Biochemist: The target is Arabidopsis thaliana mitotic checkpoint protein BUB3.3: MSGDRLEFENPIEDAVSRLRFSPQSNNLLVASWDSYLRLYDVESSSLSLELNSQAALLDCCFENESTSFTSGSDGFIRRYDLNAGTVDTIGRHDDISTSIVYSYEKGEVISTGFDEKIKFWDTRQRESLVFSTDAGGAVGCVTVSGNNLVVCVDASMHIYDLRNLDEAFQSYASQVEVPIRCITSVPYSRGYAVGSVDGRVAVDFPNTSCSSEIKYSFRCHPKSRNGRLDGVCINAIEFSPCGSGTFVTGDNEGYVISWNAKSRRRLNELPRYSNSIASLAFDHTGELLAIASSHTYQDAKEKEEAPQVFIHRL

The starting nanobody is: QVQLQESGGGLVQPGGSLRLSCAASGFTFSSFAMSWVRQAPGEGREWVSSISWSGGSTFYADSVKGRFTIARDNVKNTLYLLMDSLKSDDTAVYYCAKYKYGMPWARFDYWGQGTQVTVSS

Predicted starting complex, target first:
């Protein structure tokens, strides 16, 4: 296991669902099924706060250094004042809410749920819910980049133009052709990288006119190397912000692997973690990688040792 | 105290139908996901179906897709399993189980006593 293990006042008692670094600092959000949102100051190696809720937290995001949001198993969207150490609800999906992201372009929180809705929240308004539209199916994962929102439904990317939400989304079939488990935007292009439930990565370029943006896919564990790792779910995929084309994958067998998307090469593999890799996050500089070693409840044979969060220095 | 009481099992011929019920008390039923799990003689427990807290999301094992329907009534605090086109392989004790959370893929924290379903010619 690589990196420095984070210590918490109240041990994480159930799955870690999401790690997020602040876009401006080394503050790290840790969302857990144990209902706590935790804020960790990685620079000082100290826990800043732990805020309890009444449901499993399934995703989190920063608005800024003082405000964050979570989506939860009860469908509530919660707003956290990180300075005052308080939490309140701003709205609810009609079923489980699985993903939440912040759009800096719109100044809005975007959430998805098993009610097959995409909901837009603006806490500057008297009524926070400002728009709702159909996702076109059960949402597996979400990313936002600039004016584009991408919502994954099975093997398809549903692409929304945030400047024109009244129009129908564009559907793009991913090369993996099986359910997409995780997605991230390629930081130097209009492309997206996806990880599938069966252990594949695809780099897709919807609507590209650039001849150098050629889509491709591969297996993280080729059968010729180790057949028992065939079909291992890719739980997390994240690009380094530095533009080199470096990205990392985390899988359900505890492997963290780095790749270069431009050269299409496998770069490095960290020593295997004891649990699945539930989440990965780069800090805003790309110098730190946060790693959640935690069960995900996706596989009955999955190890359920105590969830841990590590900081790996690059 | 959490209580889960199954009923509606019995003896049925192949191709027949049954409706199982699970009466829940001692907790806020509408806050939690629920499941049916079965156990055939000499076998381990096999997940059959699950349903989210709202009832809006349902999930089935491949062996029962298209034949079984899970449902819940959050006013009556009751979970149901409608079983059609029954096969001898469906013979088992059927258990109602409560998830720890509102979504149906975590661990169960409480179980019922079970109801026997026997499919026999």
């Amino acid at each position: 296991m690589s990196g420095d293990r984070l210590e918490f006042e109240n041990p994480i008692e159930d799955a870690v669902s999401r790690l997020r670094f602040s876009p401006q600092s080394n503050n790290l959000l840790v969302a857990s099924w144990d209902s706590y949102l935790r804020l960790y100051d990685v620079e000082s190696s100290s826990l800043s706060l732990e805020l309890n809720s009444q449901a499993a937290l399934l995703d989190c995001c920063f608005e800024n250094e003082s405000t964050s949001f979570t989506s939860g198993s009860d469908g509530f969207i919660r707003r956290y004042d990180l300075n005052a150490g308080t939490v309140d609800t701003i709205g609810r999906h009609d079923d489980i809410s699985t993903s939440i992201v912040y759009s800096y372009e719109k100044g809005e929180v975007i959430s998805t749920g098993f009610d097959e809705k995409i909901k837009f929240w603006d806490t500057r308004q008297r009524e926070s819910l400002v728009f709702s539209t159909d996702a076109g199916g059960a949402v597996g994962c979400v990313t936002v980049s600039g004016n584009n929102l991408v919502v994954c439904v099975d093997a398809s990317m549903h692409i929304y133009d945030l400047r024109n939400l009244d129009e129908a989304f564009q559907s793009y079939a991913s090369q993996v052709e099986v359910p997409i488990r995780c997605i991230t935007s390629v930081p130097y292009s209009r492309g997206y990288a996806v990880g599938s439930v069966d252990g594949r990565v695809a780099v897709d370029f919807p609507n590209t006119s650039c001849s150098s943006e050629i889509k491709y896919s591969f297996r993280c564990h080729p059968k010729s190397r180790n057949g028992r790792l065939d079909g291992v779910c890719i739980n997390a995929i994240e690009f380094s912000p530095c533009g080199s084309g470096t990205f990392v994958t985390g899988d359900n067998e505890g492997y963290v692997i780095s790749w270069n998307a431009k050269s299409r090469r496998r770069l490095n593999e960290l020593p295997r973690y004891s649990n699945s890799i539930a989440s990965l996050a780069f800090d805003h500089t790309g110098e730190l990688l946060a790693i959640a070693s935690s069960h995900t409840y996706q596989d009955a044979k999955e190890k359920e040792e105590a969830p841990q969060v590590f900081i790996h220095r690059l | 105290q959490v209580q889960l009481q199954e009923s509606g099992g019995g003896l049925v011929q192949p191709g027949g139908s049954l409706r199982l019920s699970c009466a829940a008390s001692g907790f806020t039923f509408s806050s939690f996901a629920m499941s049916w799990v079965r156990q055939a003689p000499g076998e381990g427990r096999e997940w059959v179906s699950s349903i989210s807290w709202s009832g809006g999301s349902t999930f089935y094992a491949d062996s029962v897709k298209g034949r079984f329907t899970i449902a819940r009534d959050n006013v009556k605090n009751t979970l149901y399993l409608l079983m059609d086109s029954l096969k001898s392989d469906d013979t088992a004790v059927y258990y109602c189980a409560k998830y720890k959370y509102g979504m149906p893929w975590a661990r169960f924290d409480y179980w019922g006593q079970g109801t026997q379903v026997t499919v026999s010619s």

Structural biologist: All structures and outcomes here are model predictions, untested by experiment.

Biochemist: The first step is W53N. In the binder's CDR2, W53 hydrogen-bonds to the target's S73 backbone and lies against its D74, R92, D94 and D95. Is the variant an improvement?

Structural biologist: No, it's predicted to be a large step backward. The binder can no longer be placed reliably, suggesting that the broad indole ring anchors it. The starting design remains our template, the best so far.

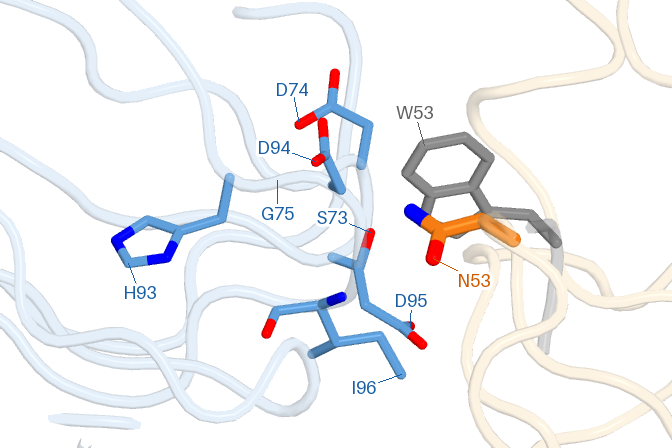
W53N near target S73, D74 and D95, with the old side chain gray, the new one orange and target residues blue. Only one of the repeated predictions is pictured each time, with dashes for its possible hydrogen bonds; the text counts only contacts that most of the models share.

Biochemist: Binder Y99, in CDR3, has no stable contact with the target. Does Y99H weaken or strengthen the grip?

Structural biologist: It greatly strengthens the predicted grip and joins the template. Histidine makes no stable contact either, but binder K100 gains a salt bridge to target D14, while binder M103 leaves target L58 and S73. The effect may be indirect, through loop shape.

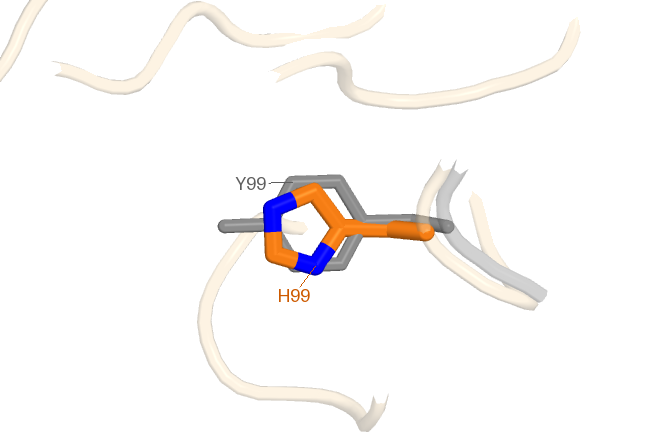
Y99H, with no target residue close enough to show.

Biochemist: Now F32Y, F59W and M103I together. Binder F32, in CDR1, lacks lasting contacts, F59 meets target F114, and M103 meets target W33, A56 and I96. Would this variant lose grip?

Structural biologist: Yes, its modelled grip loosens, so the template stays. W59 still meets target F114, and I103 touches target W33, L58, S73 and I96. Binder S57 loses its hydrogen bonds to target D95, though others form nearby. No single mutation can be blamed.

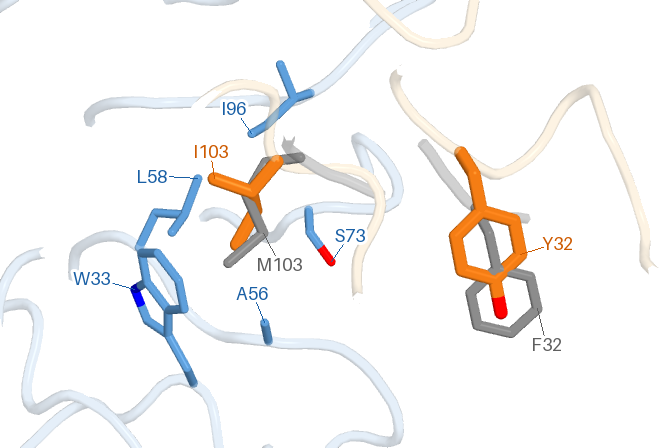
M103I and F32Y, with target W33, L58, S73 and I96.

Biochemist: Binder A33, in CDR1, has no regular partner on the target. Is A33T an improvement?

Structural biologist: No, predicted binding is far worse, and alanine stays. Threonine only grazes target I96, while hydrogen bonds from binder S57 to target D95 and binder Y101 to the target's W33 backbone disappear. Perhaps the branched side chain displaces neighboring loops.

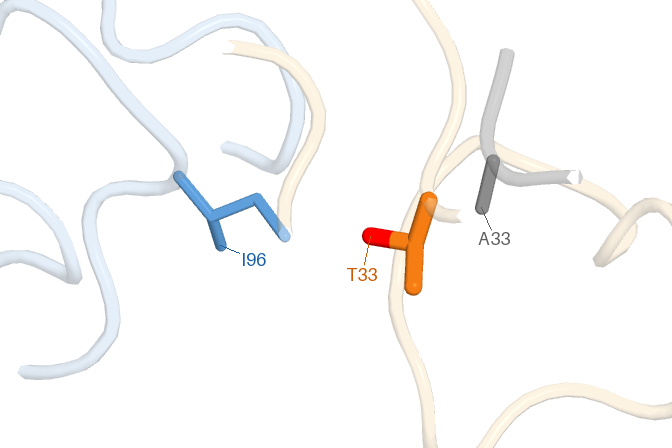
A33T beside target I96.

Biochemist: Does F32Y alone, at that noncontacting binder position, weaken or strengthen the grip?

Structural biologist: Neither, the computed grip is essentially unchanged, and the template keeps F32. Binder M103 regains target L58, but the added hydroxyl finds no steady partner on the target.

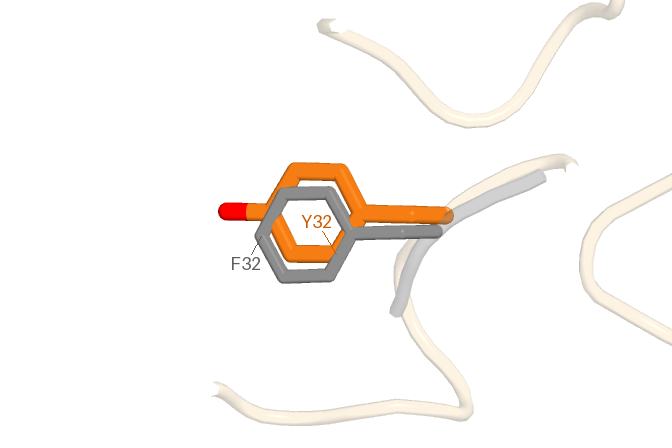
F32Y, with no target residue in range.

Biochemist: Next come G56K, S57T, M103I and R107Q. Binder G56 brushes target D95, and S57 hydrogen-bonds to it. M103 rests on target W33, A56 and I96, and R107 forms a salt bridge with target E304. Would the binder lose grip?

Structural biologist: No, its predicted grip tightens slightly, and all four enter the template. K56 lies against target D115 and E116, whose negative charges should suit lysine. T57 hydrogen-bonds to the target's F114 backbone and touches its F114 and A138. I103 meets target W33, L58 and S73, and Q107 meets target Y297. Broader CDR2 contact may offset the lost bonds, but the contributions can't be separated.

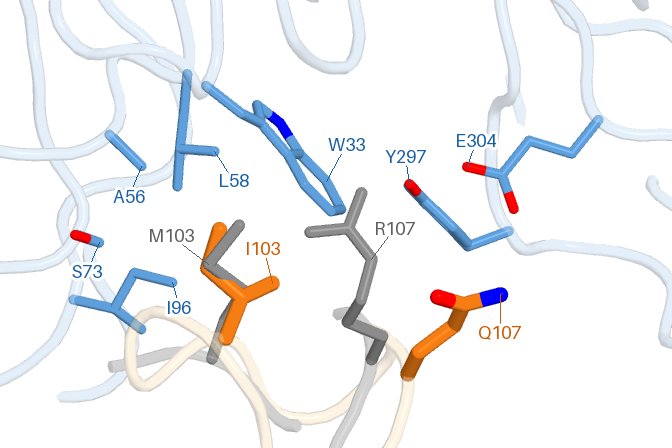
M103I and R107Q, with target W33, L58, S73, Y297 and E304.

Biochemist: Neither F27 nor F32 in the binder's CDR1 consistently reaches the target. Is F27G with F32Y an improvement?

Structural biologist: No, it's predicted to be on par, so neither is kept. Both positions stay out of contact. Binder Q107 gains a hydrogen bond to target E304 while binder K100 loses its salt bridge to target D14, among shifts that may cancel out.

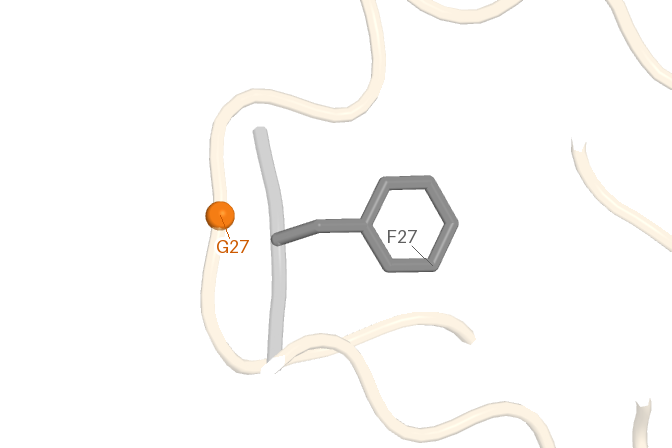
F27G, with no target residue nearby.

Biochemist: Binder A106 touches target W33, and Q107 touches target Y297. Do A106M and Q107R, with the noncontacting F32Y, weaken or strengthen the grip?

Structural biologist: Neither, the modelled grip holds level and the template stands. M106 forms a backbone-to-backbone hydrogen bond with target Y297. R107 makes salt bridges to target D14 and E304 and contacts target W33 and Y297. However, binder W105 leaves target I96 and F114, so lost hydrophobic packing may offset the polar gains.

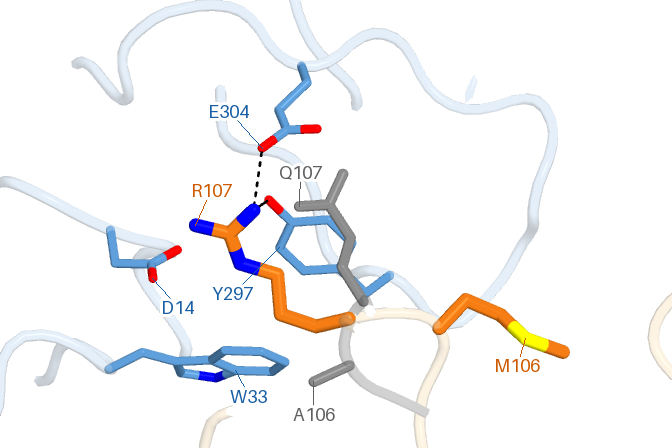
Q107R and A106M, with target D14, W33, Y297 and E304.

Biochemist: Binder T58, in CDR2, lacks stable target contacts, like F32. Would a variant with F32Y and T58K lose grip?

Structural biologist: No, its expected grip stays the same, as does the template. Neither new side chain engages the target, which probably explains why the added charge achieves little.

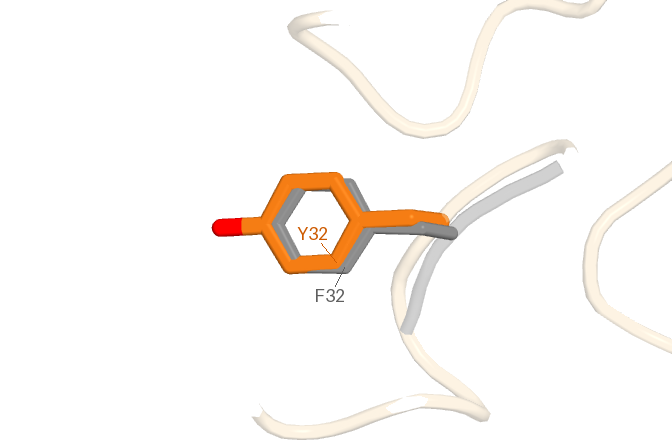
F32Y, with no target residue near enough to draw.

Biochemist: Binder S52 hydrogen-bonds to target D95, Q107 rests on target Y297, and F32 has no partner. Is combining F32Y, S52T and Q107R an improvement?

Structural biologist: No, it's a predicted step backward and isn't kept. T52 retains the bond and presses against target D95 and I96, while R107 pairs with target E304. Binder S54 loses its backbone bond to target D95, binder P104 leaves target F114, and binder W105 leaves target I96. Crowding by threonine's methyl group is plausible, since the other mutations appear in neutral variants, but S52T isn't isolated.

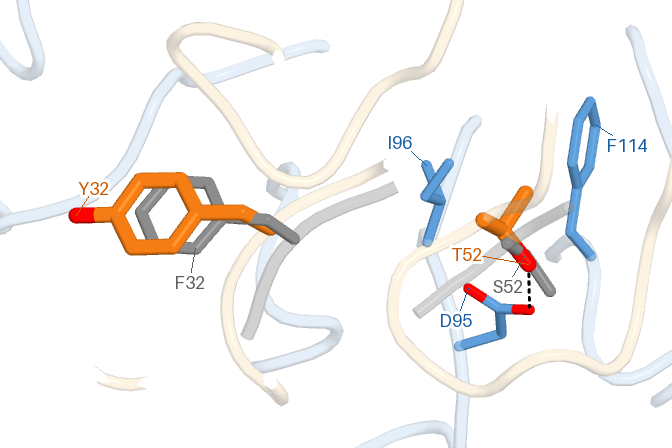
S52T and F32Y, with target D95, I96 and F114.

Biochemist: Binder T57 bonds to the target's F114 backbone and touches its F114 and A138, while binder F27 and Y110 lack steady contacts. Do F27G, T57I and Y110H weaken or strengthen the grip?

Structural biologist: They strengthen the predicted grip, giving a new template. I57 gives up the hydrogen bond but fits against target F114, E116 and A138, while G27 and H110 remain unengaged. Binder W53 gains target I96, and Q107 hydrogen-bonds to target E304. Isoleucine may suit this partly nonpolar patch, though the gain belongs to the trio.

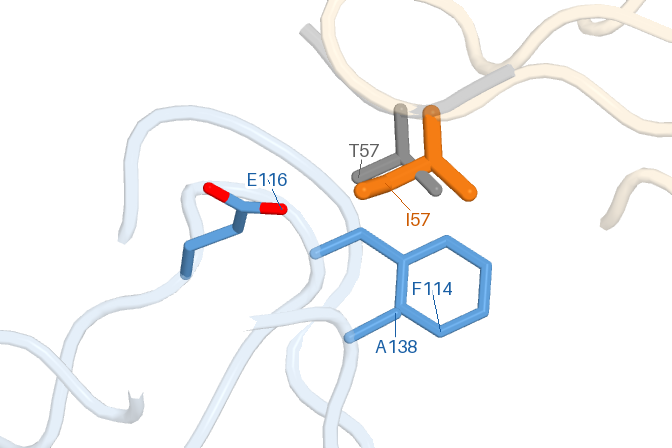
T57I beside target F114, E116 and A138.

Biochemist: Binder W105, in CDR3, sits against target W33, I96 and F114. Would W105L lose grip?

Structural biologist: Yes, the computed grip loosens, so tryptophan stays. Leucine merely skims target Y297 and Q298, and binder A106 loses target W33. Leucine is probably too small to span the hydrophobic patch.

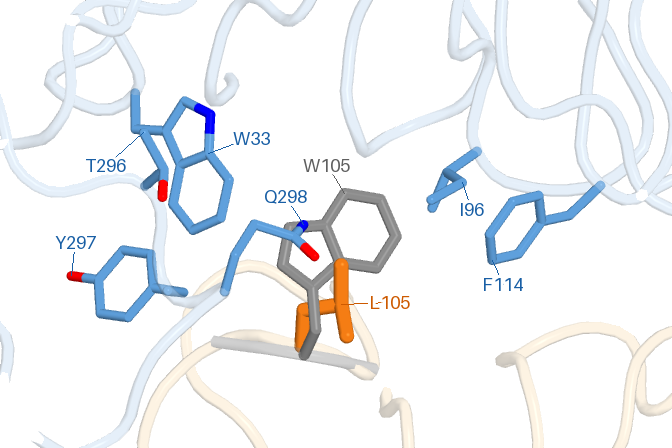
W105L, with target W33, I96, F114, Y297 and Q298.

Biochemist: Binder W53 now bonds to the target's S73 backbone and covers its D74, D94, D95 and I96. Is W53N an improvement on this template?

Structural biologist: No, it's a slight predicted step backward, and W53 stays. Asparagine touches and hydrogen-bonds to target D95 alone, and binder K56 loses target D115. The penalty is milder than before, perhaps because the rest of the interface now holds the binder in place.

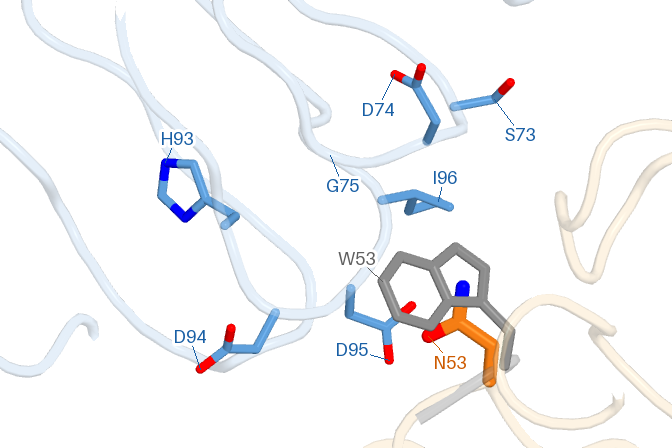
W53N, with target S73, D74, D94, D95 and I96.

Biochemist: Binder Q107 touches target Y297 and E304, hydrogen-bonding to the latter, and F32 remains unengaged. Does F32Y with Q107K weaken or strengthen the grip?

Structural biologist: Neither, the predicted grip is about the same, so the template stands. K107 keeps both partners and forms a salt bridge with target E304. The cost of pulling water away from the charges may cancel their attraction.

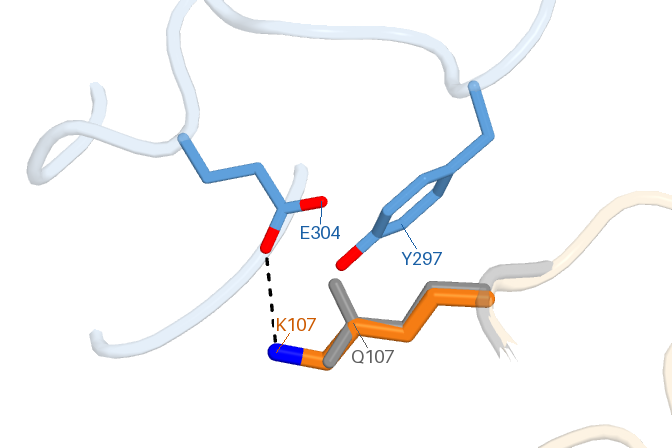
Q107K beside target Y297 and E304.

Biochemist: Which design comes out best?

Structural biologist: The template carrying F27G, G56K, S57I, Y99H, M103I, R107Q and Y110H, with a confidently modelled interface and far better predicted binding than the start: QVQLQESGGGLVQPGGSLRLSCAASGGTFSSFAMSWVRQAPGEGREWVSSISWSGKITFYADSVKGRFTIARDNVKNTLYLLMDSLKSDDTAVYYCAKHKYGIPWAQFDHWGQGTQVTVSS

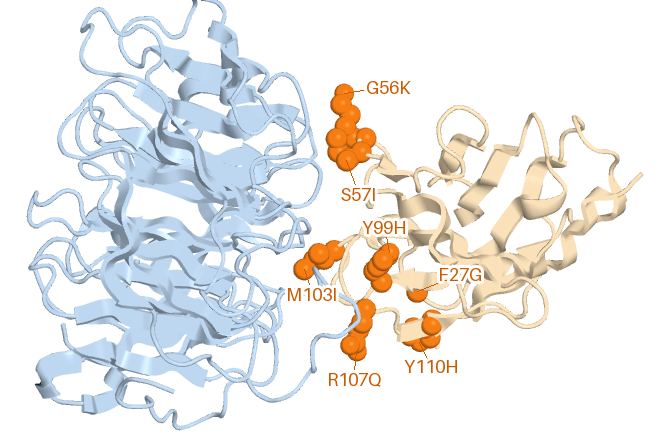
The final complex, with the target pale blue, the binder pale orange and side chains that differ from the start as orange spheres.

Biochemist: What does this target want from a binder?

Structural biologist: The predictions favor tryptophans at binder positions 53 and 105, one against the target's loops around D74 and D95, the other across its W33, I96 and F114. Small polar S52 and S54 on the binder hydrogen-bond to target D95, and binder Y101 to target D14. Nonpolar binder residues I57, F59 and P104 surround target F114, binder I103 and A106 cover target W33, and binder K56 faces the target's acidic D115 and E116, though none of these is assessed alone.

Histidine is favored at binder position 99 despite lacking steady contact, while position 107 accepts glutamine or lysine near target E304. The predictions argue against shrinking either tryptophan, against threonine at binder position 33 and possibly 52, and against expecting extra salt bridges alone to improve binding.